The target is a sensory transduction regulator from Actinomycetes.

Target sequence: MNASGEALEAARKALELFHDVSVDDDGALSFRHGDVPCAVQGMELAEGLTVLSLTVVVAWDLPGDVAVWVAERAGQGLFGTLGVIASERGTDVMLRYAFPADGLKPEPLSTLLMLVVSTASQVRGELLSRFS

Starting minibinder sequence: SKRPTREEALALMIVRLDKAFVELVRAGEGTEESIREAFREIADYFIERAPDDREVLEKFAEAELEYYLALAEALAQ

The two are predicted to dock like this:
Amino acid sequence: MNASGEALEAARKALELFHDVSVDDDGALSFRHGDVPCAVQGMELAEGLTVLSLTVVVAWDLPGDVAVWVAERAGQGLFGTLGVIASERGTDVMLRYAFPADGLKPEPLSTLLMLVVSTASQVRGELLSRFS
Amino acid sequence: SKRPTREEALALMIVRLDKAFVELVRAGEGTEESIREAFREIADYFIERAPDDREVLEKFAEAELEYYLALAEALAQ
Repeated sequence: MNASGEALEAARKALELFHDVSVDDDGALSFRHGDVPCAVQGMELAEGLTVLSLTVVVAWDLPGDVAVWVAERAGQGLFGTLGVIASERGTDVMLRYAFPADGLKPEPLSTLLMLVVSTASQVRGELLSRFS
Repeated sequence: SKRPTREEALALMIVRLDKAFVELVRAGEGTEESIREAFREIADYFIERAPDDREVLEKFAEAELEYYLALAEALAQ
């Protein structure tokens, strides 16, 4: 198992303590934190630089003015970057966070993953309160 | 295995696109043609599983493609 696979397996073990984790056909992890769907993938950006990338679709089919709210908050917080994508059905909001996984022990890894998904859940609550 | 919901498909597609770019560049195969082909194949895969979400999947894949093509060009210099 290569370094990205080892990091991803460590993430899977950490996440399974609190979630029902599925493994996609390319090895990516898929799970829900509450209503919030999340995916994690490992990649090696360079020799000795393994990154875990976490993407969360926080809310979807929202009114277009959510983009202004997201832009005003994009510089706040430590645990992910908010983004939007608009379509005919509405605007989707996502939170993305990538971090080097080399040398992360299981407890710090678990803490970081949970901080990100908790942040996503908090943002979802605010979005649904204001825009639905 | 299971058919993803639309939001699961988007999250999974995003992380797969990111990984595909990295793998192509690491293999010395990060050409515009190969990146476009991989991204089209990945988007089509998720559209087939979540066809009602075609527009958002296509739009996101195109935005990521534009970003990574610019990055690949910069790395080639």

Nothing here is measured at the bench: all structures and effects on binding are computed predictions.

## Design 1: p.Ala11Met

Ala11, on the binder's first helix, only grazes target Pro37, Cys38, Ala39, Thr55 and Val57. Where does p.Ala11Met belong: stronger binder, weaker binder, or no change?

Result: No change is predicted, so the starting design remains the parent sequence, the best so far. Methionine rests against target Pro37, Cys38 and Ala39, but neighbouring contacts rearrange, perhaps cancelling any benefit.

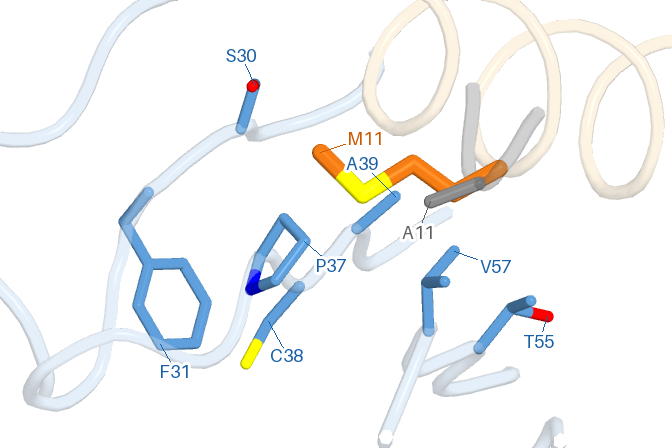
The p.Ala11Met site, with the old side chain gray, the new one orange, and target residues, including Pro37, Cys38 and Ala39, blue. Dashes in these pictures mark polar contacts in a single prediction; a bond that most other predictions lack is treated as absent in the text.

## Design 2: p.Asp18Ser

Binder Asp18 lies against target Met43 and forms a salt bridge with Arg96. What does p.Asp18Ser do to binding?

Result: Predicted binding holds steady, and the parent sequence stays. Serine keeps the Met43 contact without the salt bridge, suggesting that aspartate's charge pairing brings little net benefit here.

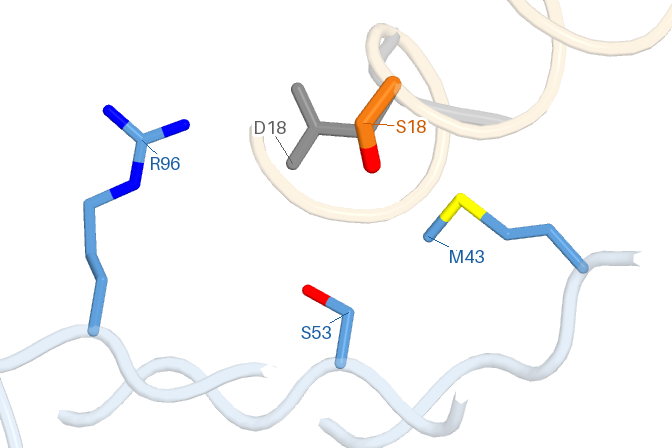
The p.Asp18Ser site with target Met43, Ser53 and Arg96.

## Design 3: p.Lys19Asn

Binder Lys19 hydrogen-bonds to the backbone of target Asp26 and leans on Gln41. Does p.Lys19Asn lose or gain affinity relative to the parent sequence?

Result: It loses a great deal of predicted affinity and is dropped. The binder cannot be placed reliably, leaving no new contacts to inspect. Asparagine may be too small to pack against target Gln41.

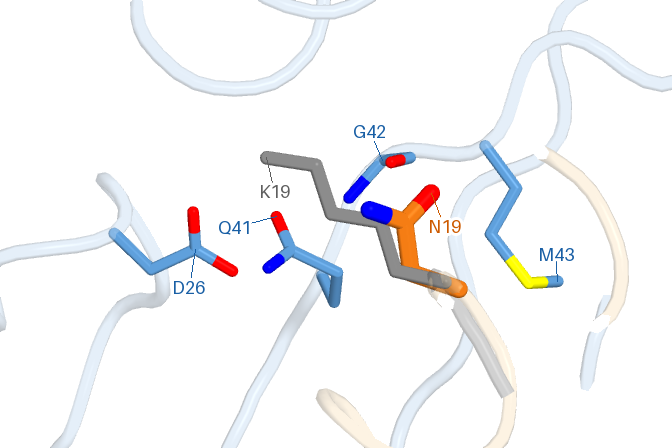
The p.Lys19Asn site with target Asp26, Gln41 and Met43.

## Design 4: p.Glu8Asp

Early in the first helix, binder Glu8 makes a salt bridge with target Arg32. Is p.Glu8Asp a stronger binder, a weaker one, or much the same?

Result: Much the same in the model, so Glu8 stays. The shorter acid still reaches Arg32, which probably explains the tolerance.

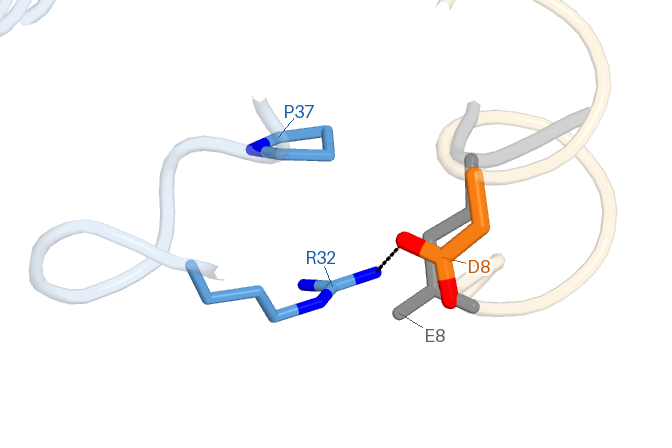
The p.Glu8Asp site with target Arg32 and Pro37.

## Design 5: p.Leu12Arg

Binder Leu12 sits against target Asp24, Ser30 and Ala39. How does binding respond to p.Leu12Arg?

Result: Nothing notable is predicted, and Leu12 is retained. Arginine forms a salt bridge with target Asp24 but gives up Ser30 and Ala39, while binder Arg16 loses its own bridge to Asp24. The new charge seems merely to take over a neighbour's partner.

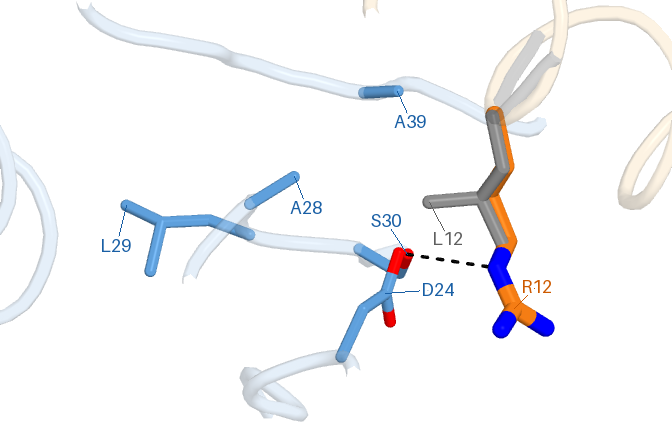
The p.Leu12Arg site with target Asp24, Ser30 and Ala39.

## Design 6: p.Arg16Val

Midway along the first helix, binder Arg16 forms salt bridges with target Asp24, Asp25 and Asp26, and also packs against Asp26. Would you expect p.Arg16Val to lose or gain affinity?

Result: Predicted affinity falls sharply, and the change is discarded. No dependable bound arrangement emerges. Short, uncharged valine presumably leaves this acidic patch without a positive partner.

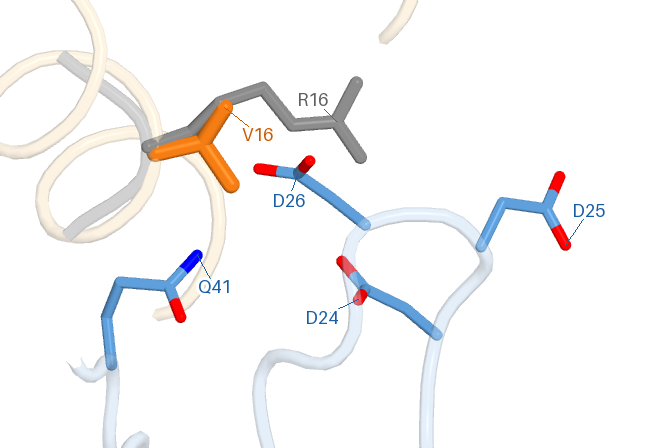
The p.Arg16Val site with target Asp24, Asp25, Asp26 and Gln41.

## Design 7: p.Lys19His

The parent sequence still has Lys19, touching target Gln41 and the Asp26 backbone. Which bin takes p.Lys19His: stronger, weaker, or no change?

Result: No change in modelled binding, so lysine stays. Histidine gives up the backbone hydrogen bond but lies against target Gln41 and Met43. Set beside asparagine, this suggests that having enough side chain to pack matters more than that bond.

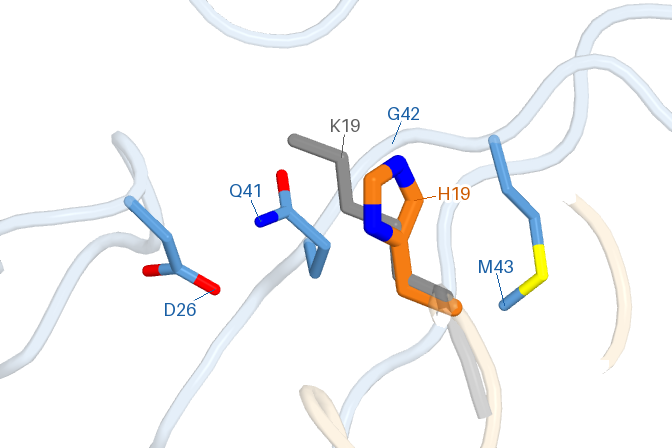
The p.Lys19His site with target Asp26, Gln41 and Met43.

## Design 8: p.Asp18Glu

Return to binder Asp18, which touches target Met43 and pairs with Arg96. What does lengthening it by one carbon, p.Asp18Glu, do to binding?

Result: It strengthens predicted binding, and this design becomes the parent sequence. Glutamate keeps those contacts and adds a hydrogen bond to target Ser53, on a strand. Its extra reach likely lets the acid engage Ser53 and Arg96 together, which neither aspartate nor serine does.

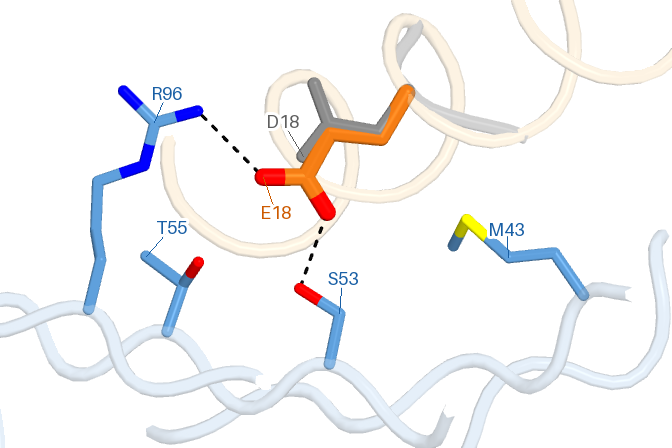
The p.Asp18Glu site with target Met43, Ser53, Thr55 and Arg96.

## Design 9: p.Arg16Pro

In this parent sequence, binder Arg16 pairs with target Asp24 and Asp26. Is affinity lost or gained with p.Arg16Pro?

Result: The predicted loss is large, and Arg16 stays. The model finds no convincing way to seat the binder. Like valine, proline removes the positive charge; lacking a backbone amide hydrogen, it may also distort the helix.

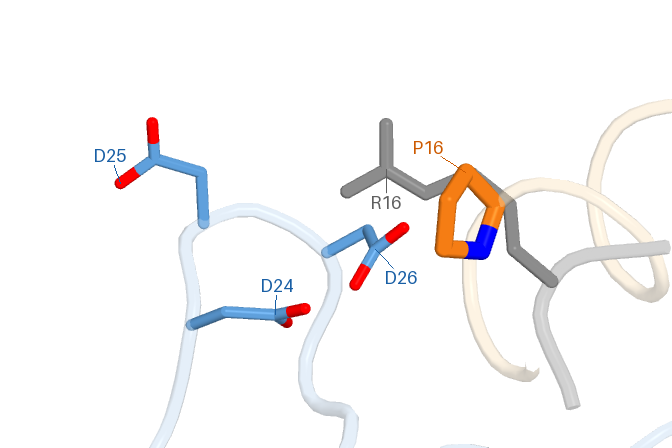
The p.Arg16Pro site with target Asp24, Asp25 and Asp26.

## Design 10: p.Glu55His

On the third helix, binder Glu55 touches target Ser87 and Glu88, hydrogen-bonding to the latter's backbone despite their like charges. How would you sort p.Glu55His: stronger, weaker, or unchanged?

Result: Computed binding is about unchanged, so Glu55 remains. Histidine only brushes those residues, while the backbone of binder Asp52 gains a hydrogen bond to target Arg89. Lost contact and relieved repulsion may roughly balance.

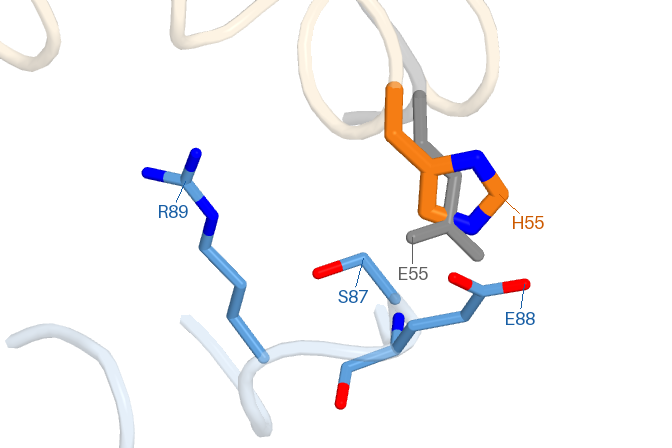
The p.Glu55His site with target Ser87, Glu88 and Arg89.

## Design 11: p.Arg6Lys

Near the start of the first helix, binder Arg6 bridges to target Asp61 and Asp92, close to the target's positive Arg89. What effect does p.Arg6Lys have on binding?

Result: Binding is predicted to strengthen, and Lys6 joins Glu18 in the parent sequence. Lysine preserves the salt bridges without crowding target Arg89, which now hydrogen-bonds to the backbone of binder Asp52. Reduced repulsion there is a plausible reason, although binder Glu7 moves near the like-charged Asp61.

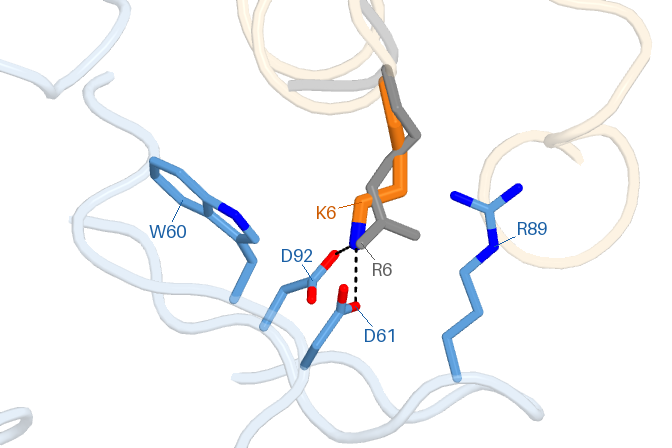
The p.Arg6Lys site with target Asp61, Arg89 and Asp92.

## Design 12: p.Val15Leu

Binder Val15 rests on the target's strand residues Ala39 and Gln41. Can you tell whether p.Val15Leu loses or gains affinity?

Result: Neither, by prediction, and valine stays. Leucine additionally reaches target Val40, Ser53 and Thr55, but binder Leu10, Leu12 and Lys19 give up contacts. The extra bulk appears to help locally at its neighbours' expense.

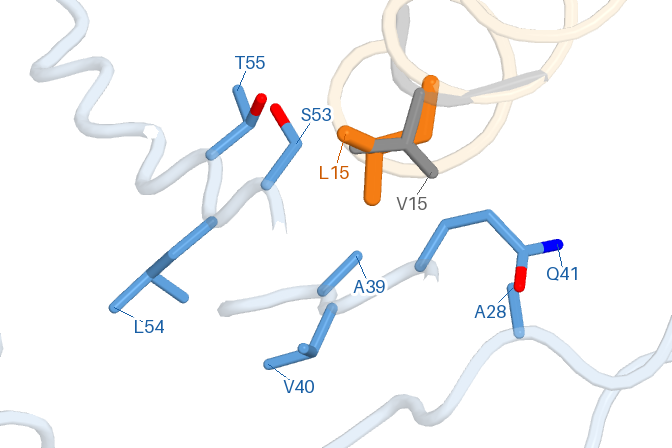
The p.Val15Leu site with target Ala39, Val40, Gln41, Ser53 and Thr55.

## Design 13: p.Glu8Phe

Binder Glu8 now touches target Pro37 as well as pairing with Arg32. Does p.Glu8Phe count as stronger, weaker, or no different?

Result: Predicted binding is little different, and the change is not kept. The ring lies against target Ser30, Phe31, Arg32 and Pro37, so packing apparently substitutes for the salt bridge.

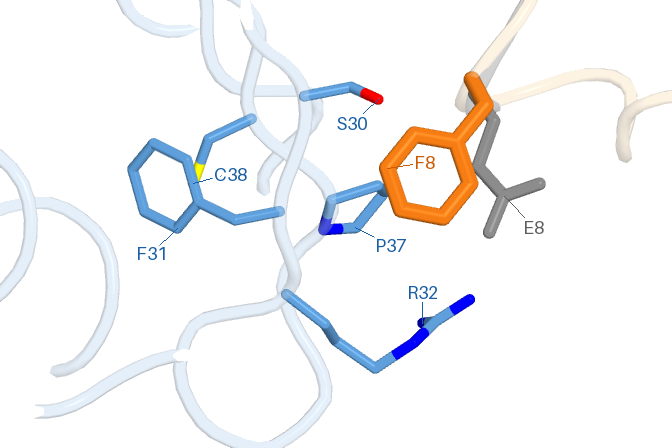
The p.Glu8Phe site with target Ser30, Phe31, Arg32 and Pro37.

## Design 14: p.Phe60Leu

From the third helix, binder Phe60 presses against target Ile85 and Met94. What happens to binding with p.Phe60Leu?

Result: Modelled binding strengthens, and Leu60 enters the parent sequence. Yet leucine makes only glancing contact with target Ile85, and binder Leu10 loses touch with target Val57. The contacts do not explain this gain.

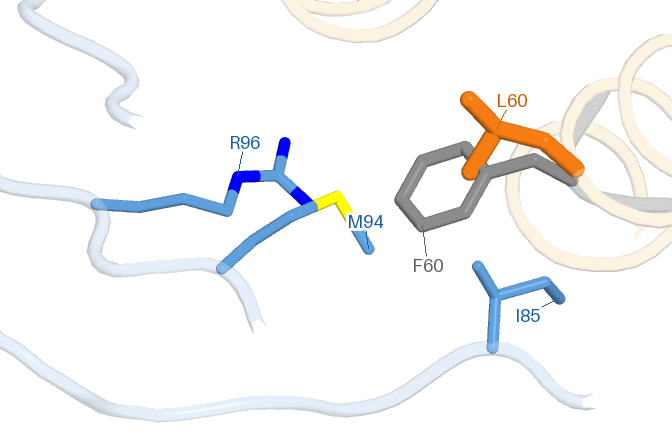
The p.Phe60Leu site with target Ile85, Met94 and Arg96.

## Design 15: p.Lys6Ile

Binder Lys6 holds salt bridges to target Asp61 and Asp92. Relative to the parent sequence, does p.Lys6Ile gain affinity or lose it?

Result: It loses predicted affinity, so lysine stays. Isoleucine leans on target Arg89 but cannot pair with the acids as arginine and lysine do, which is the likely cost. Binder Arg16 also loses its bridge to target Asp25.

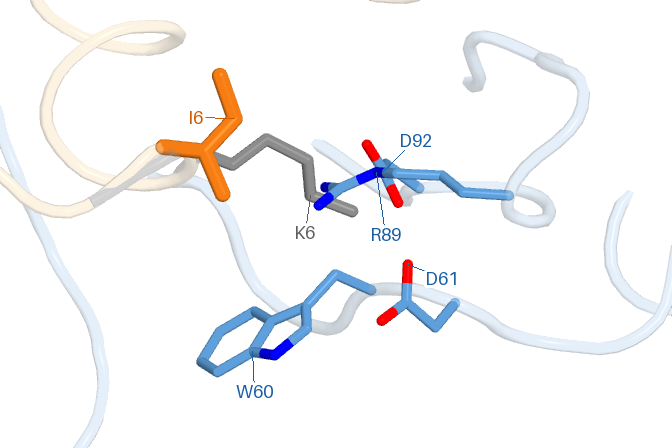
The p.Lys6Ile site with target Asp61, Arg89 and Asp92.

## Design 16: p.Glu18Ile

Binder Glu18 touches target Met43, hydrogen-bonds to Ser53 and pairs with Arg96. Where would you put p.Glu18Ile: stronger, weaker, or no change?

Result: A far weaker binder is predicted, and Glu18 stays. Isoleucine instead contacts target Met114, suggesting that the binder has shifted. Since serine is tolerated in place of aspartate, lost charge is probably only part of the story; a branched, oily group may fit this polar spot poorly.

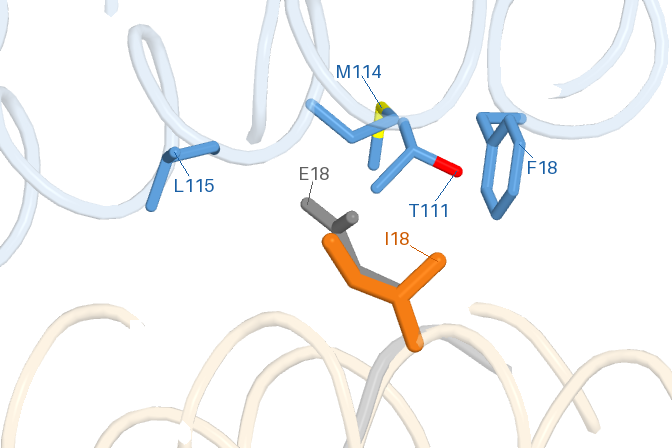
The p.Glu18Ile site, with the old binder laid onto the new pose beside target Phe18, Thr111, Met114 and Leu115.

## What the predictions favor

The best design overall combines p.Asp18Glu, p.Arg6Lys and p.Phe60Leu. It is predicted to bind far better than the start, with a confidently modelled interface.

Final sequence: SKRPTKEEALALMIVRLEKAFVELVRAGEGTEESIREAFREIADYFIERAPDDREVLEKLAEAELEYYLALAEALAQ

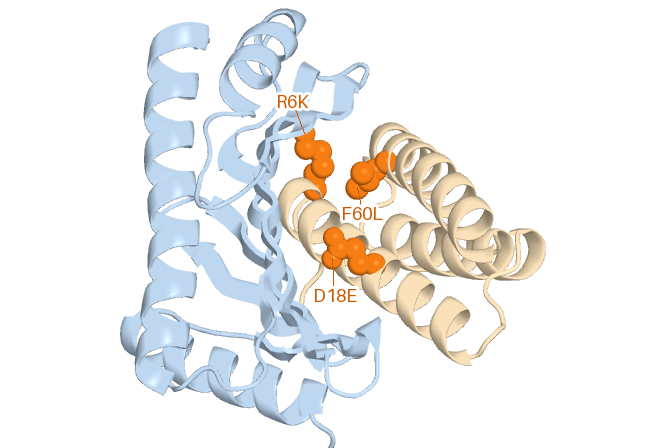
The final complex, with the target pale blue, the binder pale orange, and the changed side chains Lys6, Glu18 and Leu60 as orange spheres.

The predictions favor a first helix that matches the target's charges. Binder position 16 wants arginine facing the acidic stretch from target Asp24 to Asp26. Position 6 wants a positive charge, preferably lysine, for target Asp61 and Asp92. Position 18 does best with glutamate, long enough to reach target Ser53 as well as Arg96, and position 19 with a side chain that packs against target Gln41, such as lysine or histidine. On the third helix, leucine is preferred to phenylalanine at 60, for reasons that remain unclear.

Binder positions 8, 11, 12, 15 and 55 accept the changes tried, but extra packing there brings no predicted gain. The changes to avoid are valine or proline at 16, isoleucine at 6 or 18, and asparagine at 19.